User: The target is a bacterial four helix bundle protein: MKNELSDRLLKLAVEIIIYLRTIKNSEESKIIKYQLIKSATSSGANYEEAQGAPSKTDFSNKVRIALKEMRESNYWLKVIKEAKIDNQPILEKLLNESEELKRILGKIASKTRKGS
The starting design is a 72-residue minibinder: MARKPTFIDKLIEVFEKTQYEDLAKIVFDRVLKKHGGDVAKFSPIEQRLFNTDNPEIRRDLQEQLAEFRRNQ

A model of the two together, with the target as the first chain:
């Protein structure tokens, strides 16, 4: 069975990387670019690691990390928009996909309950 | 059938196409942590990253390795 979520996380991370290359560097945009690349790539990497987790607890921990990193990615995309750093149509696509992936990761994290 | 590339392997390929310095540094940090800074354990694609043809980035990654080893 294909892992559709893992493929979507990779696709989003790659699209973010390509998108950020089109944004002019400034003191503030360099910080945002680095943080956003880091969080988007970490989200996908942690979810991929979760697929190889040796226990349900380890799986849940890795998914929760992936969720945290996707929340941060969505946050930095919002900063780009709200600070008017860029307004290209692709930004809305990335915002929408990061919101959707946040929701999906949240559902998985909710279903994979940590110890009470 | 051929082994499927990992998430990190695919990001190394993206770095090769874009030459984006921040991406190289971020991905290399994960490679260093995965192998405990042991270059002999790098896969062929991880070796390609470390030995990038871009001399400024290659120097940055060598410094990153040295820093990783100092902090172990």
């Amino acid at each position: 069975m294909k892992n559709e979520l893992s493929d979507r996380l990779l696709k989003l991370a790659v699209e973010i990387i390509i998108y950020l290359r089109t944004i002019k560097n400034s003191e503030e945009s360099k910080i945002i670019k680095y943080q956003l690349i880091k969080s988007a790539t970490s989200s996908g990497a942690n979810y991929e690691e979760a697929q190889g987790a040796p226990s349900k607890t380890d799986f849940s921990n890795k998914v929760r990390i992936a969720l945290k990193e996707m929340r941060e990615s969505n946050y930095w995309l919002k900063v780009i928009k709200e600070a008017k750093i860029d307004n290209q149509p692709i930004l809305e696509k990335l915002l929408n996909e990061s919101e959707e992936l946040k929701r999906i990761l949240g559902k998985i994290a909710s279903k994979t309950r940590k110890g009470s | 059938m051929a082994r499927k590339p990992t998430f990190i392997d695919k990001l190394i390929e993206v770095f090769e196409k874009t030459q984006y310095e921040d991406l190289a540094k971020i991905v290399f940090d994960r490679v260093l942590k995965k192998h405990g800074g042991d270059v002999a354990k790098f896969s062929p694609i991880e070796q390609r990253l470390f030995n990038t043809d871009n001399p400024e980035i290659r120097r940055d990654l060598q410094e990153q390795l040295a820093e990783f080893r100092r902090n172990q």
Where do they meet?

Expert: On a helical face of the target, where L10, V14, I17, I37, T41, G44 and A45 form a largely nonpolar surface bordered by R21, Y34, K38, E48 and E49. The binder covers it with its first two helices and the loop between them. Every structure and binding outcome here is computed rather than measured.

User: Each step builds on the current lead, initially the starting design. Tell me if Y20D with R30I compromises binding.

Expert: No, predicted binding is intact, and the current lead stays. In the binder's loop, Y20 rests against target I17 and I37, whereas D20 forms a salt bridge with target R21. On helix 2, I30 gives up the arginine's contact with target A45 and its salt bridge to E49. Gains and losses may cancel.

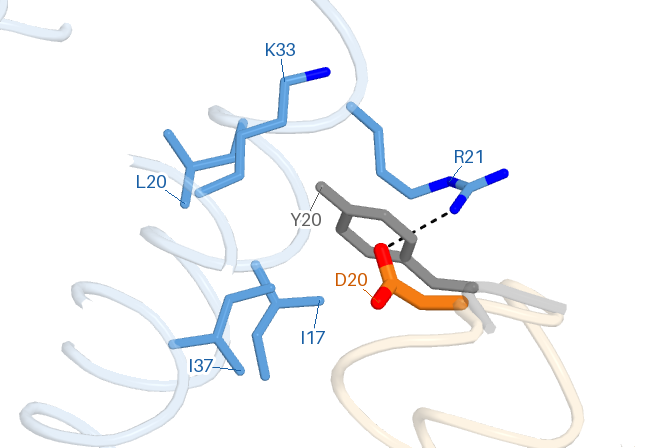
Y20D, with the old side chain gray, the new one orange, and target residues including I17, R21 and I37 blue. The close-ups each come from a single predicted structure, whose polar contacts are dashed; the text follows the consensus of the predictions, so the two can differ.

User: Should I26A be considered a gain-of-binding variant?

Expert: No, it is predicted to be neutral and is not kept. On helix 2, alanine retains target I37 and K38 but loses Y34. Elsewhere, binder I8 reaches target A45 and binder R30 hydrogen-bonds to target N46, while binder V14 leaves target V14 and binder K33 nears the like-charged target K38.

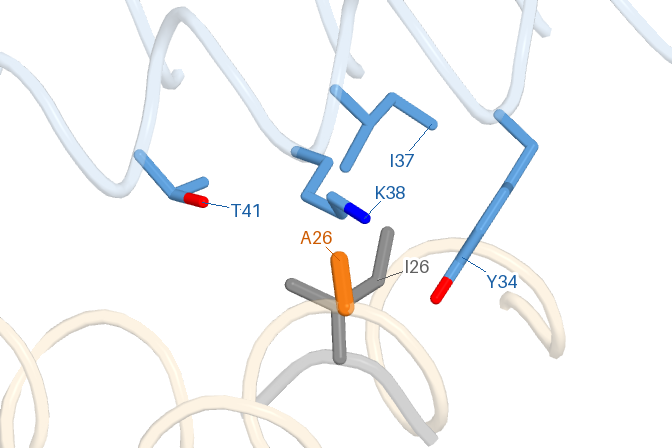
I26A beside target Y34, I37 and K38.

User: Which direction does binding move with T18W?

Expert: Sharply downward in the prediction. T18 on helix 1 touches target R21, and tryptophan adds target I18. The extra contact doesn't explain the loss, though the bulky ring may be hard to accommodate at this edge.

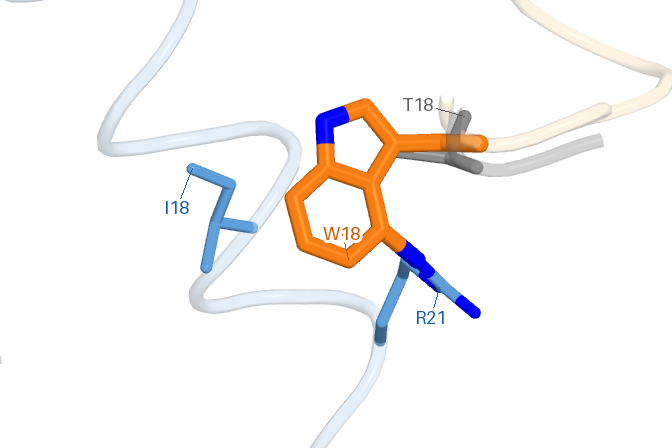
T18W beside target I18 and R21.

User: Tell me if D22V with L23F compromises binding.

Expert: Yes, predicted binding is severely compromised. On helix 2, D22 lies against target Y34, while valine only grazes I37. Binder position 23 meets target I17 with either side chain. Losing the tyrosine contact or crowding by phenylalanine could be responsible.

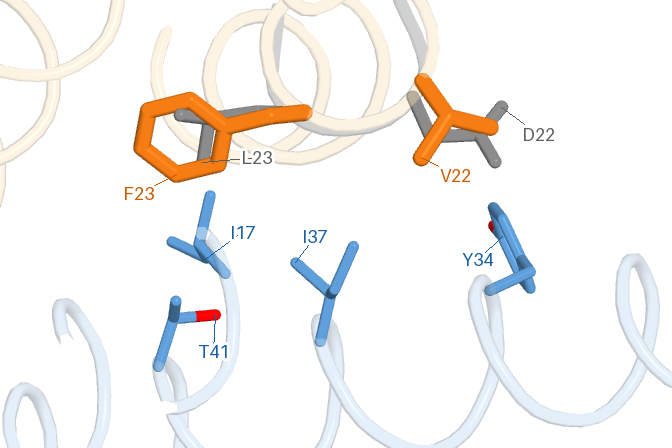
D22V and L23F near target I17, Y34 and I37.

User: Should I26L with R30N be considered a gain-of-binding variant?

Expert: No, it is predicted to lose heavily. Binder I26 originally contacts target Y34, I37 and K38, and binder R30 contacts A45 and E49. The variant cannot be placed reliably on the target, so its contacts offer no explanation.

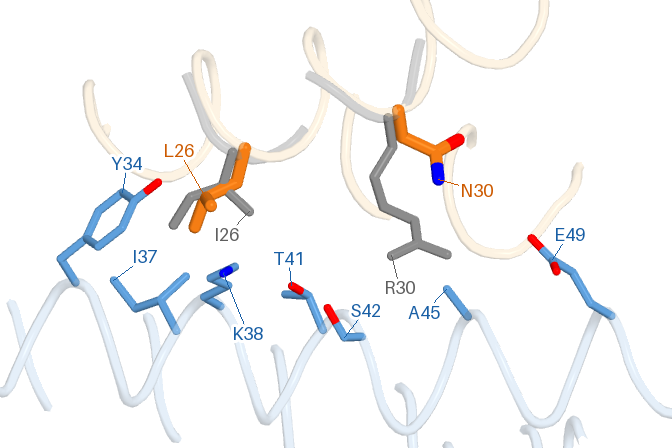
I26L and R30N with target Y34, I37, K38, A45 and E49.

User: Which direction does binding move with K10Y and V14E?

Expert: Downward, as modelled. On helix 1, tyrosine keeps the lysine's contact with target L10. Binder V14 sits against target V14, but glutamate only brushes that residue and I18. A charge probably suits this nonpolar patch poorly, although the step doesn't separate the substitutions.

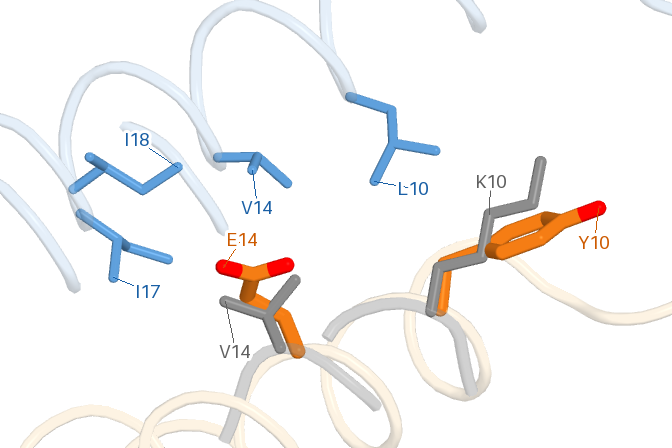
K10Y and V14E near target L10, V14 and I18.

User: Tell me if F7L compromises binding.

Expert: Yes, computed binding falls steeply. F7 on helix 1 nestles among target L9, L10, T41, G44, A45 and E48. Leucine keeps L10, G44, A45 and a backbone hydrogen bond to E48, but loses the other packing. Target G44 has no side chain, plausibly leaving a hollow that a flat ring fills better than a branched group.

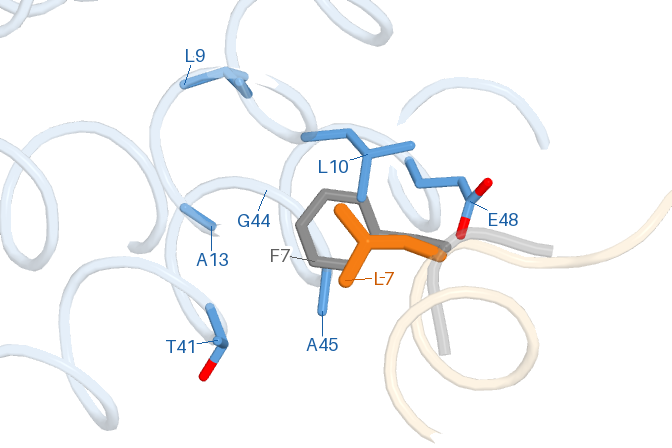
F7L among target L9, L10, T41, G44, A45 and E48.

User: Should I26V be considered a gain-of-binding variant?

Expert: No, predicted binding is neutral, so the starting design remains the current lead. Valine reaches target Y34, I37 and K38 just as isoleucine does, suggesting that the extra carbon contributes little.

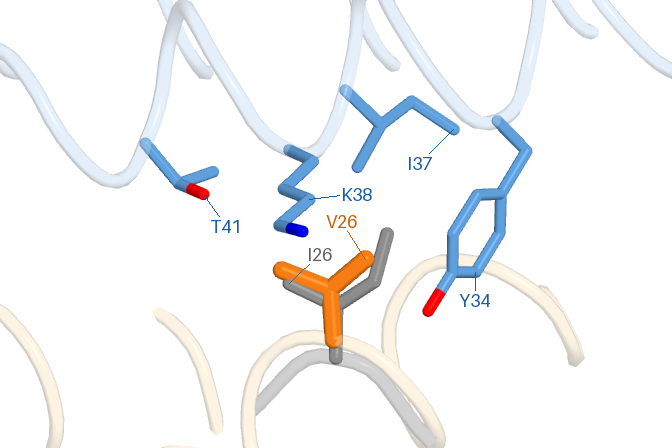
I26V beside target Y34, I37 and K38.

User: Which direction does binding move with V14F and Y20D?

Expert: Upward in the prediction, and this becomes the current lead. Where valine touches only target V14, binder F14 spreads across V14, I17 and I18. Binder D20 again trades packing against target I17 and I37 for a salt bridge with R21. The new ring may cover nonpolar surface that the tyrosine vacates, but neither substitution is tested alone.

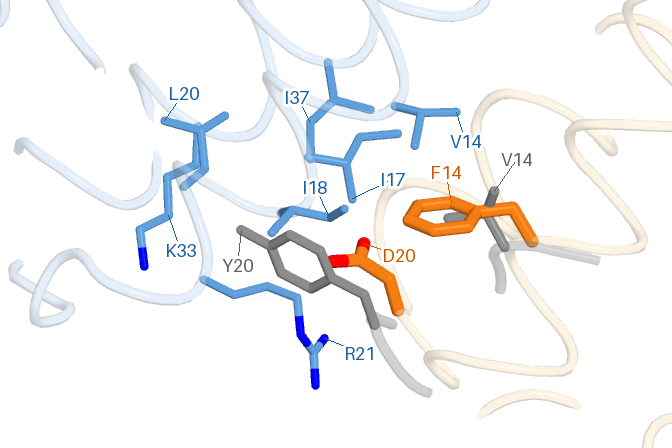
V14F and Y20D near target V14, I17, I18 and R21.

User: Tell me if R30L with Q62R compromises binding.

Expert: Yes, modelled binding is much weaker. Binder L30 keeps target A45 but loses the salt bridge to E49. Position 62, on binder helix 4, has no stable target contact before or after. The lost bridge hardly explains so large a drop, since the neutral step containing R30I loses it too.

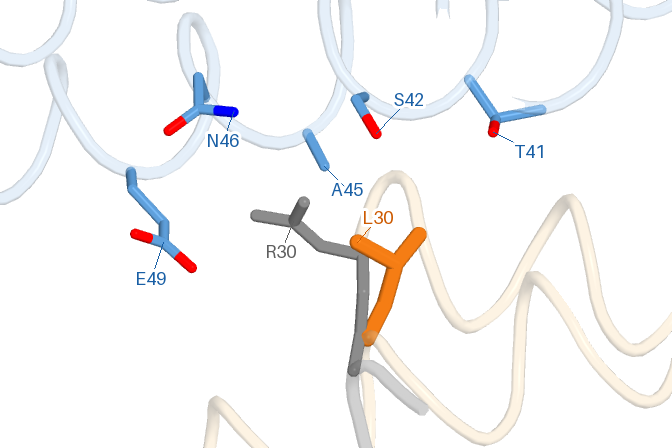
R30L near target A45 and E49.

User: Should F7H with R30L be considered a gain-of-binding variant?

Expert: No, it is computed to be neutral, and the current lead stands. Binder H7 gives up target L9, T41 and A45 but adds hydrogen bonds to S6 and G44. Binder L30 loses the bridge to target E49 and this time lies across T41, S42 and A45. These exchanges may offset each other.

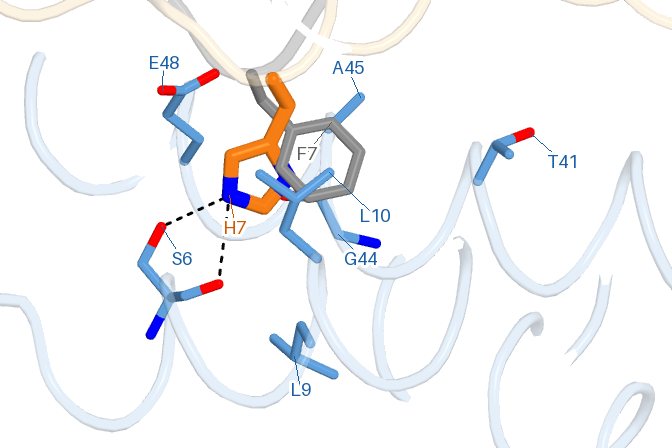
F7H among target S6, L10, G44 and E48.

User: Which direction does binding move with F7N and L11T?

Expert: Far downward, by prediction. In the current lead, F7 covers the surface around target G44, and its helix 1 neighbor L11 touches target L10 and T41. Two smaller, polar side chains may remove too much packing, but the variant's placement is too uncertain to tell.

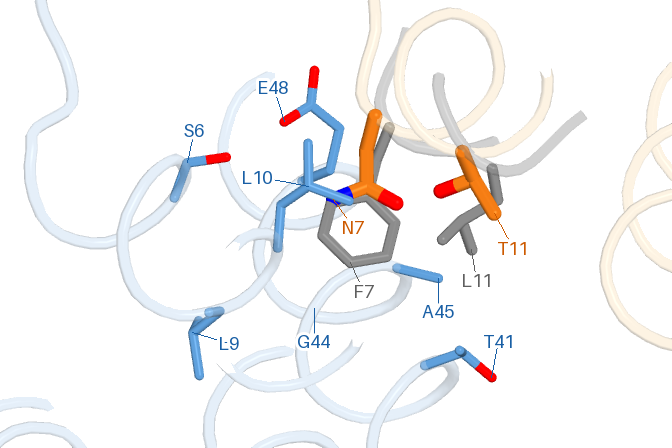
F7N and L11T with target L10, T41 and G44.

User: Tell me if F7L with I26W compromises binding.

Expert: Yes, expected binding drops greatly, and no trustworthy arrangement of the complex emerges. F7L is already costly alone in the starting design. Tryptophan might also crowd target Y34, I37 and K38, where binder I26 sits, but its share is unknown.

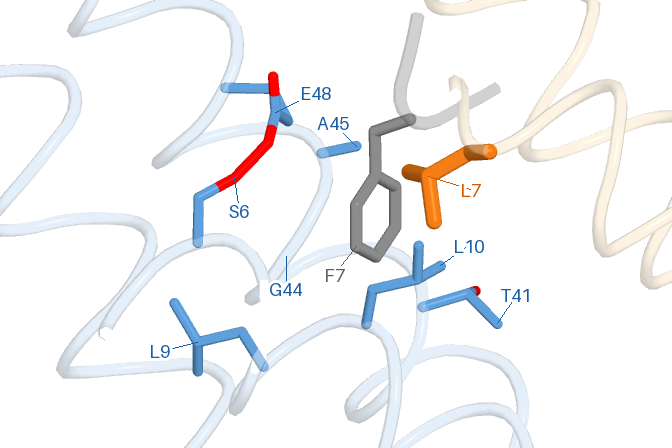
F7L with target L9, L10, G44 and E48.

User: Should I26A with R30L be considered a gain-of-binding variant?

Expert: Yes, it gains predicted binding, and both substitutions join V14F and Y20D in the current lead. Binder A26 keeps target I37 and K38 and releases Y34, which binder K25 picks up. Binder L30 exchanges the bridge to target E49 for a broader seat on T41, S42 and A45. Since I26A alone is neutral in the starting design, the two may cooperate, with the small alanine letting helix 2 settle its leucine against the target.

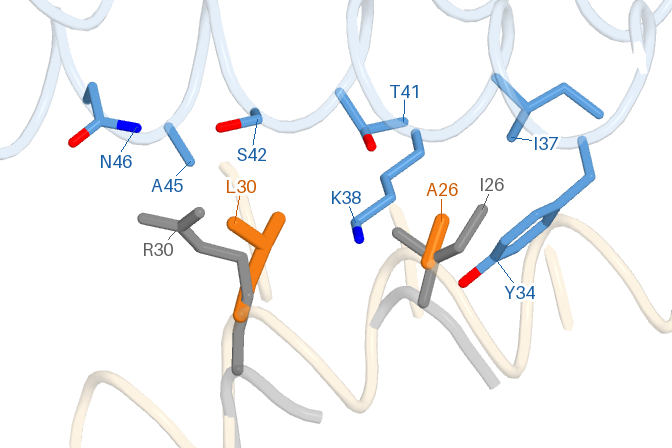
I26A and R30L along target I37, K38, T41, S42 and A45.

User: Which direction does binding move with T18Q and D22W?

Expert: Downward, as computed. Binder position 18 only skims target R21 either way. W22 keeps the aspartate's contact with target Y34 and adds K30, K33 and I37, so lost packing isn't the explanation. Removing a negative charge near those target lysines might matter.

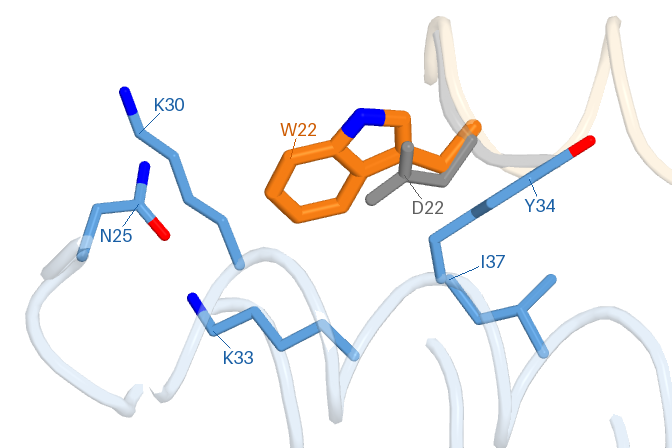
D22W near target K30, K33, Y34 and I37.

User: Tell me if F7H alone compromises binding.

Expert: It doesn't; it is predicted to strengthen it, and the current lead takes on H7. Histidine loses target L9, T41 and A45 but retains L10, G44 and E48, including the backbone hydrogen bond to E48. It adds hydrogen bonds to the target's S6 side chain and the backbones of S6 and G44. A flat ring with polar nitrogens seems to suit this hollow. The earlier neutral step with F7H also changes R30 and still has I26, so context may matter.

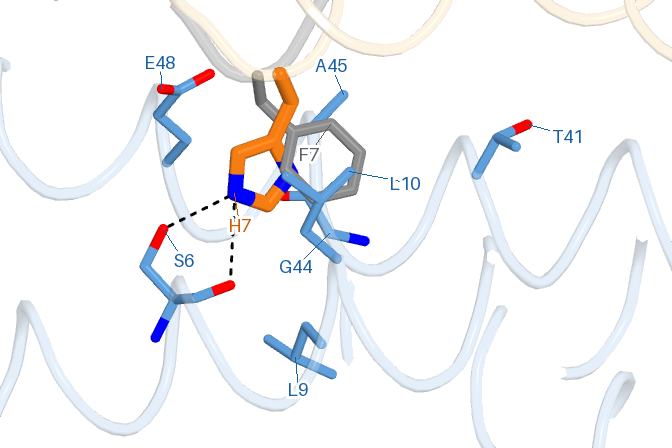
F7H beside target S6, L10, G44 and E48.

User: Should H7F with A66E be considered a gain-of-binding variant?

Expert: No, it loses predicted binding. Phenylalanine recovers target L9, T41 and A45 but forfeits the hydrogen bonds to S6 and G44. Position 66, on binder helix 4, makes no lasting target contact either way. The loss fits the previous step, though A66E could contribute.

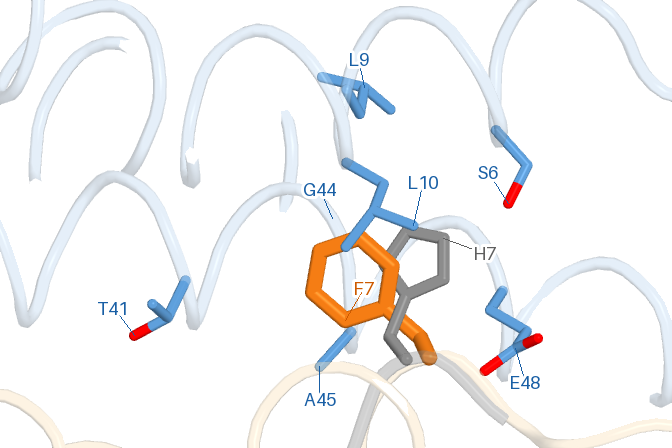
H7F among target S6, L9, T41, G44 and A45.

User: Which direction does binding move with L11W?

Expert: Steeply downward in the model. Tryptophan keeps the leucine's contacts with target L10 and T41 and adds A13, V14 and I17, while binder L23 gains target I37. Those additions don't account for the drop. Perhaps so large a ring in the middle of the interface strains the surrounding fit.

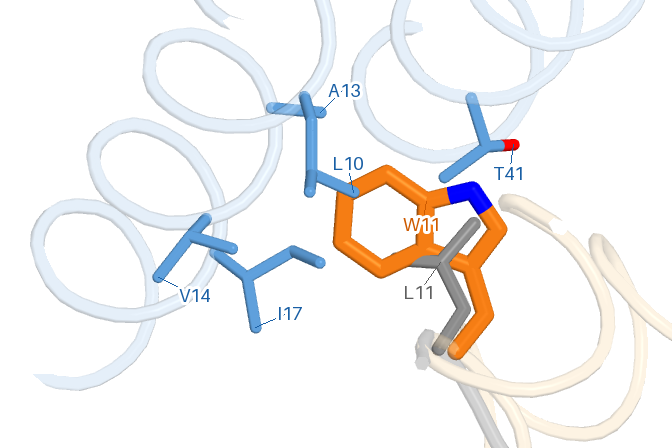
L11W among target L10, A13, V14, I17 and T41.

User: Tell me if K10I compromises binding.

Expert: No, predicted binding is about the same, and the current lead keeps K10. Both side chains lean on target L10, suggesting that lysine's hydrocarbon stem already provides what this contact needs.

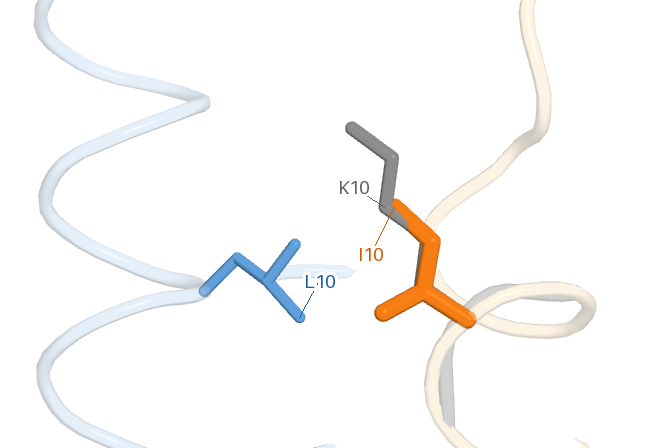
K10I beside target L10.

User: Which design is best overall?

Expert: The one carrying F7H, V14F, Y20D, I26A and R30L. Its interface is confidently modelled, and its predicted binding is far better than the starting design's.
Its sequence is: MARKPTHIDKLIEFFEKTQDEDLAKAVFDLVLKKHGGDVAKFSPIEQRLFNTDNPEIRRDLQEQLAEFRRNQ

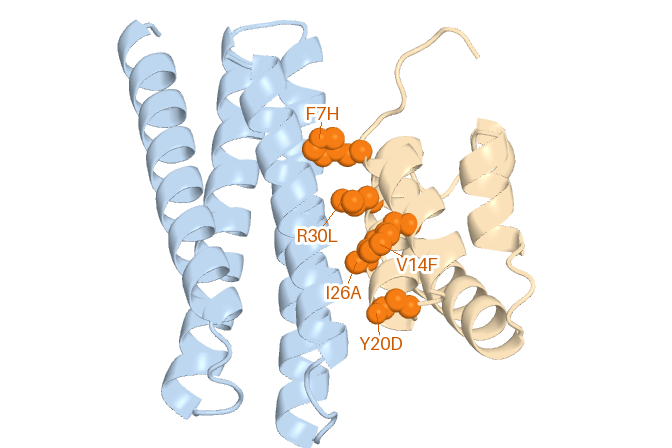
The whole final complex, with the target pale blue, the binder pale orange, and side chains that differ from the start as orange spheres.

User: What does this target want from a binder?

Expert: On binder helix 1, the predictions favor a flat ring at 7, preferably histidine in the final setting, to hydrogen-bond with target S6 and G44. They favor leucine at 11 against target L10 and T41. Phenylalanine at 14, over target V14, I17 and I18, does well together with a loop aspartate at 20 facing target R21.

On helix 2, they favor a small residue at 26 against target I37 and K38, paired with leucine at 30 across target T41, S42 and A45. Binder D22 and K25 cover target Y34, and binder L23 meets target I17. Binder position 10 accepts lysine or isoleucine.

The predictions argue against leucine at 7 and tryptophan at 11 or 18. Less certainly, because the evidence comes from paired substitutions, they disfavor small polar residues at 7 and 11, a negative charge at 14, and nonpolar replacements for D22. Touching more of the target does not by itself improve predicted binding, so each side chain's shape and polarity should match the patch it faces.